Side-chain substitutions in a minibinder against a DUF460 protein

The target is a DUF460 domain-containing protein from a Micrarchaeota archaeon, possibly a single domain of it.

Target sequence: MYVIVGIDAGINVGYAVLDLNGALVAAGVEKEANDETIVRIVAKIGIPSLVASDVSPAPSFVSKVAARFNVRVFTPNKSMTADEKRLIGSNIIDPHIRDAYAAAVKAYRNYANRLRQVDKLGTLEDKNKLKHLIIQGQALAKILKPEHKPKLPHIERRSVKKKSTKKRK

Starting binder: MIDVFQVERDGEPYLVLLFDDGEVVYAPLEGVAELLYEYHSQMSDEAFERFISVAAEMEKEASQ

Computed backbone of the complex, before any changes:
Amino acid sequence: MYVIVGIDAGINVGYAVLDLNGALVAAGVEKEANDETIVRIVAKIGIPSLVASDVSPAPSFVSKVAARFNVRVFTPNKSMTADEKRLIGSNIIDPHIRDAYAAAVKAYRNYANRLRQVDKLGTLEDKNKLKHLIIQGQALAKILKPEHKPKLPHIERRSVKKKSTKKRK
Amino acid sequence: MIDVFQVERDGEPYLVLLFDDGEVVYAPLEGVAELLYEYHSQMSDEAFERFISVAAEMEKEASQ
Repeated sequence: MYVIVGIDAGINVGYAVLDLNGALVAAGVEKEANDETIVRIVAKIGIPSLVASDVSPAPSFVSKVAARFNVRVFTPNKSMTADEKRLIGSNIIDPHIRDAYAAAVKAYRNYANRLRQVDKLGTLEDKNKLKHLIIQGQALAKILKPEHKPKLPHIERRSVKKKSTKKRK
Repeated sequence: MIDVFQVERDGEPYLVLLFDDGEVVYAPLEGVAELLYEYHSQMSDEAFERFISVAAEMEKEASQ
């Protein structure tokens, strides 16, 4: 199962795990947890596509967890306000879980329109893998070594002679 | 990317991506996931929506 992981770093580490349809599948709090503890918990739930922070810049704890999964960190343009997080997590009592959930939801919303459009492709057998690739593709395309890129056997590329003129405005 | 459309090659539909630098990228329906993987980050939201619409129409035609 591919997932988006929200993390609220601190003495009480909150985590919230969404599927790629934005549904909450797991959440909890770990007192005085290190990054390896959160990595083990998340790895039992699913394969991360993205790790999210509710604050900007992301705490080093969040970045360490994302690095263990070789995924990017989502950060908001500005740290999320308490009111924004309460609105998103209105049904969540624990403030650490609520903050983690709000981060994950904001990250999901960044991709949600494109992920839902993938559902319109009725014959694709592995939509969740495609959603995972959409979330990771920008990051993976920039950092993956050529031997780790997926093979693209059906793609053909051609150049049109327009480029040879080098005319500019 | 400036356009997304469908063409026919030897009786088979291909999805086409046209870029403003003159690069043209083709794939049959089997390559739709490959195109998304490689090029989704270069698509505007409008181009992505158009891509999905063209690919969905190709799927309907193939299933008839």

Every structure and outcome here is a computed prediction, and nothing has been measured in a laboratory.

With phenylalanine 48 changed to valine, the binder is predicted to bind much less tightly than the starting design, which serves as the baseline. Phe48, in the binder's second helix, rests against the target's Arg114, Gln117 and Ile134. The mutant cannot be placed reliably on the target, so its contacts are unknown, but valine is probably too small to cover the surface that the ring does.

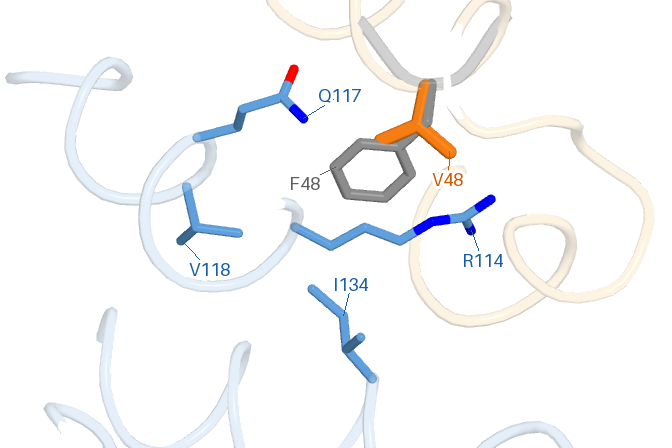
Phenylalanine 48 to valine, overlaid on the baseline pose near target Arg114, Gln117 and Ile134, with the old side chain gray, the new one orange and target residues blue. Only one of the repeated predictions is pictured each time, with dashes for its possible hydrogen bonds; a bond that most other predictions lack is treated as absent in the text.

After glutamate 30 to leucine and isoleucine 52 to tyrosine, predicted affinity stands far below that of the baseline. Glu30, in the binder's first helix, lies against target His154, while Ile52, in the second, meets target Gln117, Lys120 and Leu121. No dependable complex emerges. Tyrosine may crowd the target helix, but the two substitutions arrive together and neither can take the blame alone.

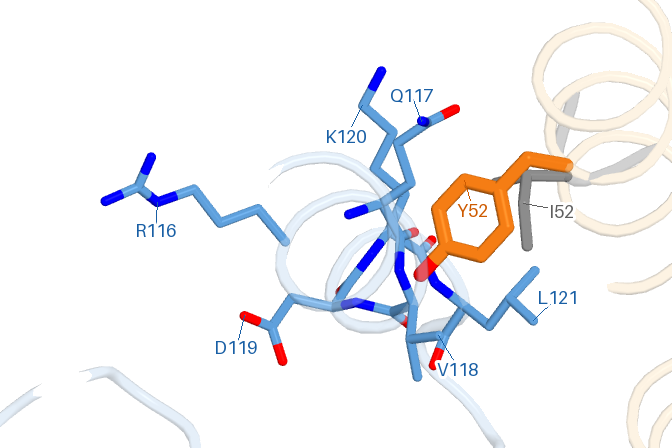
Isoleucine 52 to tyrosine, overlaid on the baseline pose beside target Gln117, Lys120 and Leu121.

The glutamate 38 to aspartate mutant looks like a step backward in the prediction. From the binder's first helix, Glu38 touches target Leu152 and forms a salt bridge with target Arg157. The mutant's placement is uncertain. Aspartate keeps the charge but has one less methylene group, so it may offer Leu152 too little nonpolar surface.

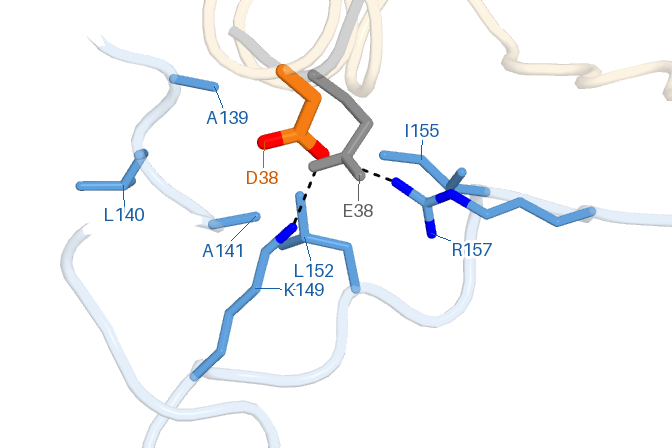
Glutamate 38 to aspartate, with target Lys149, Leu152 and Arg157 nearby.

Next comes glutamate 38 to proline, and modelled affinity worsens, again without a trustworthy pose. Proline lacks the backbone NH that helical hydrogen bonding needs, and its ring stays close to the main chain. It could distort the binder's helix as well as weaken the contact with target Leu152.

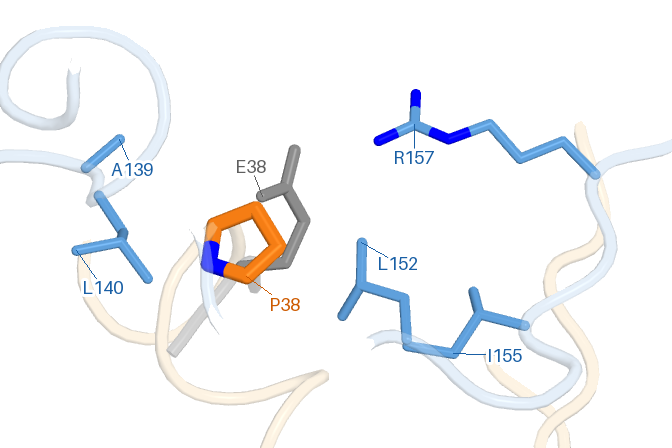
Glutamate 38 to proline, shown with target Leu152, Ile155 and Arg157.

The mutant combining phenylalanine 48 to methionine with glutamate 59 to methionine is expected to bind far less avidly than the baseline. Glu59, late in the binder's second helix, touches target Leu121 and Thr123 and hydrogen bonds to Thr123 and the Gly122 backbone. Methionine is poorly suited to such bonds, and at position 48 it also replaces a ring. With the arrangement of the complex unresolved, the two effects cannot be separated here.

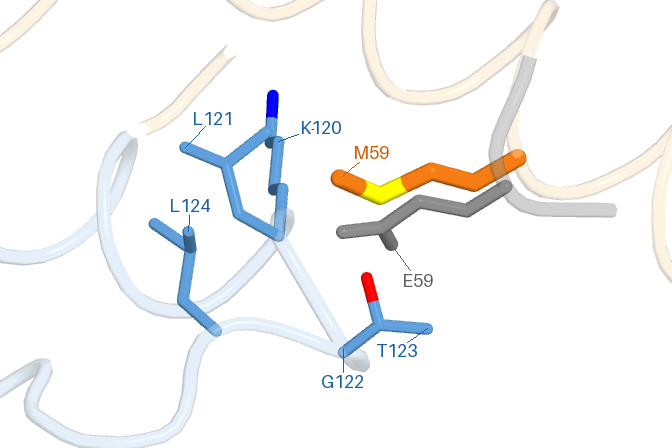
Glutamate 59 to methionine, next to target Leu121, Gly122 and Thr123.

If the binder acquires only phenylalanine 48 to methionine, the complex is predicted to be much less stable. This substitution is thus enough for a large loss, and the double mutant says little about Glu59. There is no reliable pose to inspect, but hydrophobicity alone seems insufficient. A flexible chain presumably cannot match a rigid, flat ring against target Arg114, Gln117 and Ile134.

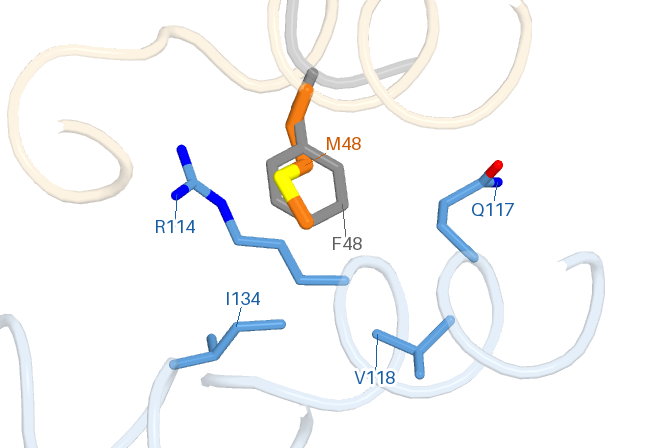
Phenylalanine 48 to methionine, among target Arg114, Gln117 and Ile134.

With proline 28 changed to valine, the modelled binder holds the target about as tightly as before. Both residues lean on target His154 from the loop after the binder's third strand, and valine, which has a backbone NH, adds a main-chain hydrogen bond to it. Meanwhile binder Glu34 loses its hydrogen bonds to His154 and its contact with target Pro153. Gain and loss may cancel, and the baseline keeps proline.

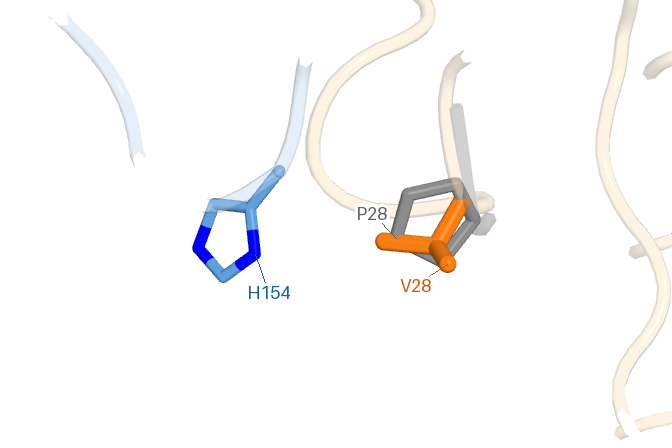
Proline 28 to valine, beside target His154.

After glutamate 30 to serine, computed affinity stands below that of the baseline. Serine hardly reaches target His154, and binder Glu34 also loses its packing and hydrogen bonds with that histidine. A new contact between binder Ala27 and target Ile155 apparently does not compensate. The longer Glu30 may help hold His154 where Glu34 can engage it.

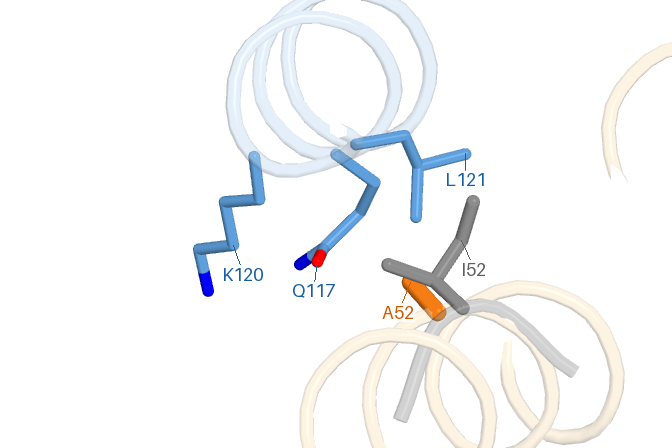
Isoleucine 52 to alanine, facing target Gln117, Lys120 and Leu121.

The substitution just pictured, isoleucine 52 to alanine, is a separate mutant and also looks like a predicted step backward. Its position on the target is left in doubt. A lone methyl group probably cannot fill the space that isoleucine occupies against target Leu121 and the nonpolar stems of Gln117 and Lys120.

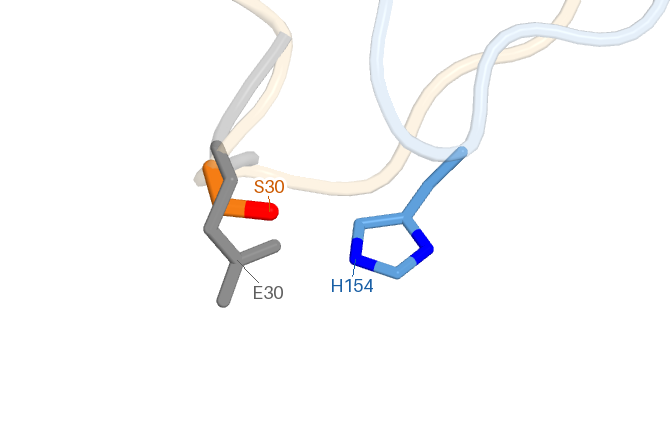
Glutamate 30 to serine, beside target His154.

Another mutant takes glutamate 34 to arginine, and predicted affinity worsens. Glu34, in the binder's first helix, nestles against the target loop from Leu152 to Ile155 and hydrogen bonds to both the side chain and backbone of His154. The mutant yields no convincing complex. Arginine is longer and donates hydrogen bonds where glutamate accepts them, so it likely suits this loop poorly.

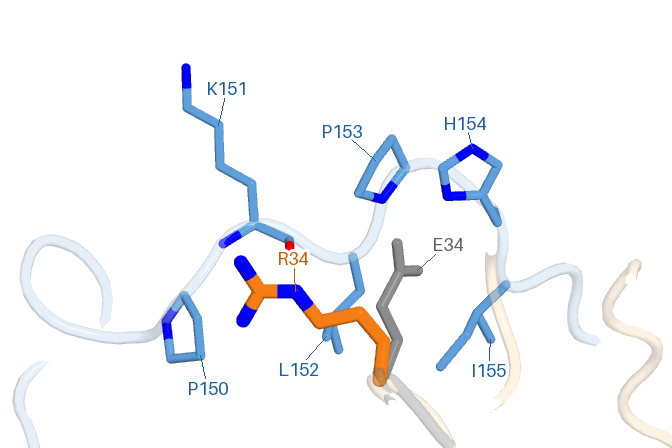
Glutamate 34 to arginine, overlaid on the baseline pose along target Pro150 to Ile155.

The mutant with valine 24 to isoleucine and tyrosine 26 to glutamate is expected to bind more avidly than the baseline. Both positions lie in the binder's third strand, which pairs with a target strand through backbone hydrogen bonds to Arg158 and Glu156, and those bonds survive. Ile24 keeps valine's contact with target Val160 and also reaches Arg158. Glu26 swaps tyrosine's packing on Arg158 for a salt bridge, although it sits near the like charge of target Glu156. Elsewhere, binder His40 slips off target Gly137. Better packing, charge pairing or both could explain the gain, and the pair enters the baseline together.

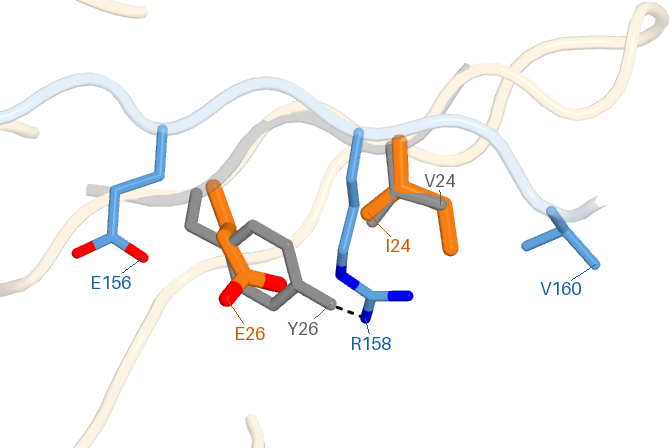
Tyrosine 26 to glutamate and valine 24 to isoleucine, opposite target Glu156, Arg158 and Val160.

If the binder now acquires histidine 40 to asparagine, the modelled complex becomes more stable. In the current baseline, His40, near the end of the first helix, touches target Leu130, Leu133 and Ile134 and hydrogen bonds to the Gln138 backbone. Asparagine leaves the two leucines, stays against Ile134, and bonds to the Ile134 backbone and the Gln138 side chain. The binder's main-chain bond to target Arg114 persists. Binder Leu36 and Tyr37 gain contacts with target Ile134 and Gln136, respectively, while binder Val25 and Glu59 lose ties to target Arg157 and Thr123. The compact amide may let the helix settle more closely, and Asn40 is carried forward.

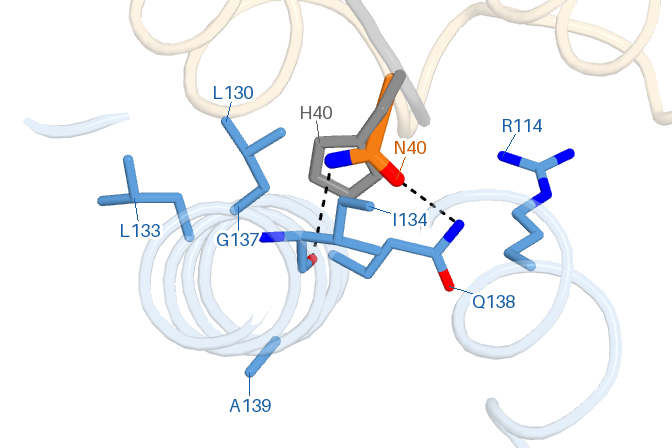
Histidine 40 to asparagine, surrounded by target Arg114, Leu130, Leu133, Ile134 and Gln138.

With phenylalanine 48 changed to tryptophan, the binder is predicted to bind much less tightly. Tryptophan still lies against target Arg114 and Ile134 and now hydrogen bonds to Gln117, and binder Glu59 regains contact with target Thr123. However, binder Leu36 loses its packing on Ile134, and Asn40 loses its bond to that residue's backbone. The larger ring may push these neighbors away, although such modest shifts do not fully explain so large a drop.

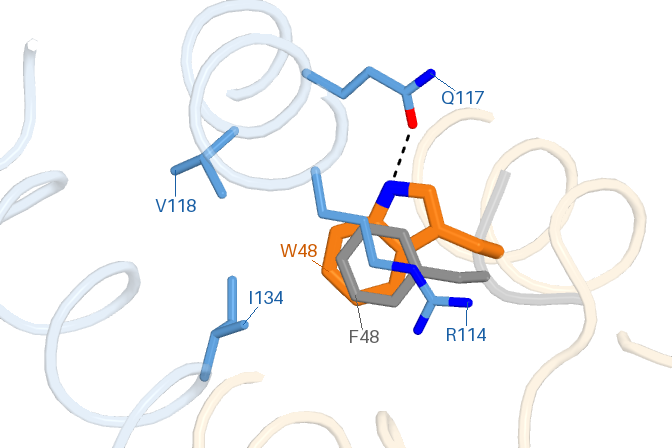
Phenylalanine 48 to tryptophan, among target Arg114, Gln117 and Ile134.

After leucine 36 to tyrosine, predicted affinity stands far below that of the baseline. Leu36 projects from the binder's first helix onto target Leu130 and Ile134, making a purely aliphatic contact. The mutant finds no well-defined position on the target. A longer, rigid ring tipped with a hydroxyl is plausibly too bulky or too polar for this patch.

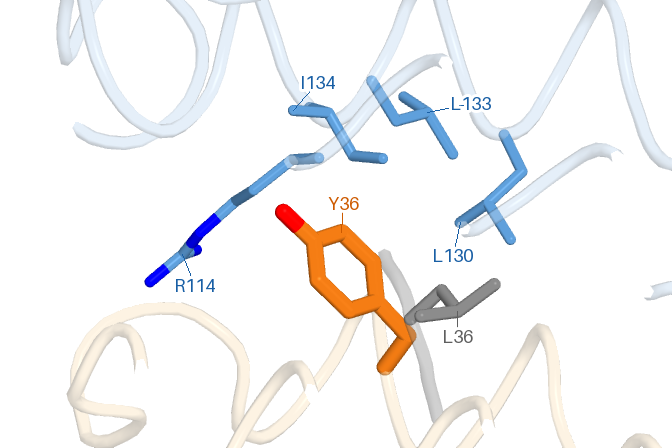
Leucine 36 to tyrosine, against target Leu130, Leu133 and Ile134.

The glutamate 38 to leucine mutant looks like a large improvement in the prediction. By this stage Glu38 still touches target Leu152 but forms its salt bridge with target Lys149. Leucine gives up that bridge, packs against both Pro150 and Leu152, and hydrogen bonds to Lys149 through its own backbone. Binder Tyr39 now also touches Lys149 and Asn40 adds a bond to target Arg114, while Glu34 loses touch with target Pro153. Together with the aspartate and proline results, this suggests that the site rewards a nonpolar, helix-friendly side chain more than a charge. Leu38 joins the baseline.

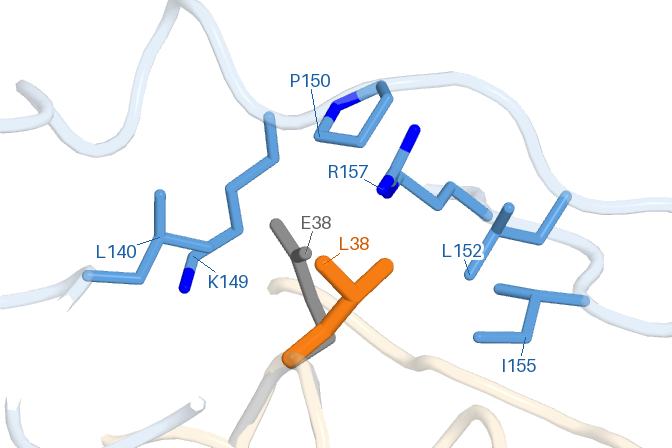
Glutamate 38 to leucine, near target Lys149, Pro150 and Leu152.

The next mutant pairs leucine 36 to arginine with methionine 43 to tryptophan, and modelled affinity worsens sharply, leaving no credible pose. Arginine would put a charge against target Leu130 and Ile134. Met43, in the loop between the binder's helices, bonds to target Arg114 through its backbone, and a bulky tryptophan might disturb that loop. Either substitution could be responsible.

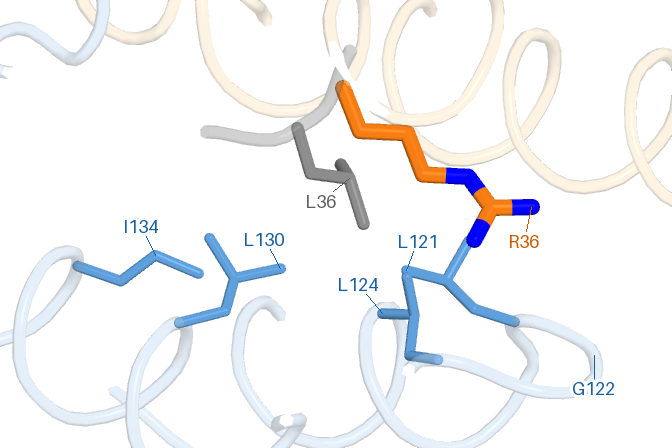
Leucine 36 to arginine, near target Leu121, Leu130 and Ile134.

The best design carries valine 24 to isoleucine, tyrosine 26 to glutamate, glutamate 38 to leucine and histidine 40 to asparagine. It is predicted to bind far better than the starting design, with a confidently modelled interface.

Final binder: MIDVFQVERDGEPYLVLLFDDGEIVEAPLEGVAELLYLYNSQMSDEAFERFISVAAEMEKEASQ

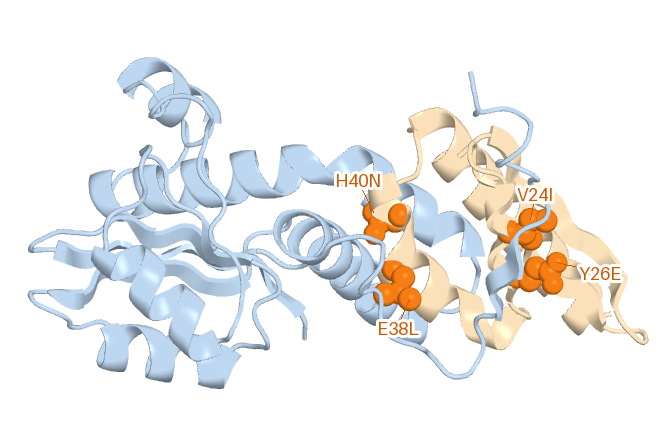
The whole final complex, with the target pale blue, the binder pale orange and the side chains that differ from the start as orange spheres.

Against the target's helices, the predictions favor closely sized hydrophobic side chains on the binder: Phe48 on Arg114, Gln117 and Ile134, Leu36 on Leu130 and Ile134, and Ile52 beside Leu121. Binder position 40 does better with a small amide that hydrogen bonds to target Ile134, Gln138 and Arg114. Along the target's loop, they favor binder Leu38 against Pro150 and Leu152, with binder Glu30 and Glu34 around His154, while position 28 accepts proline or valine. At the target's strand, they favor keeping the backbone pairing, with binder Ile24 and Glu26, tested only together, facing Arg158.

The substitutions that the predictions advise against are valine, methionine or tryptophan at binder position 48, tyrosine at 36, alanine at 52, serine at 30, arginine at 34, and aspartate or proline at 38.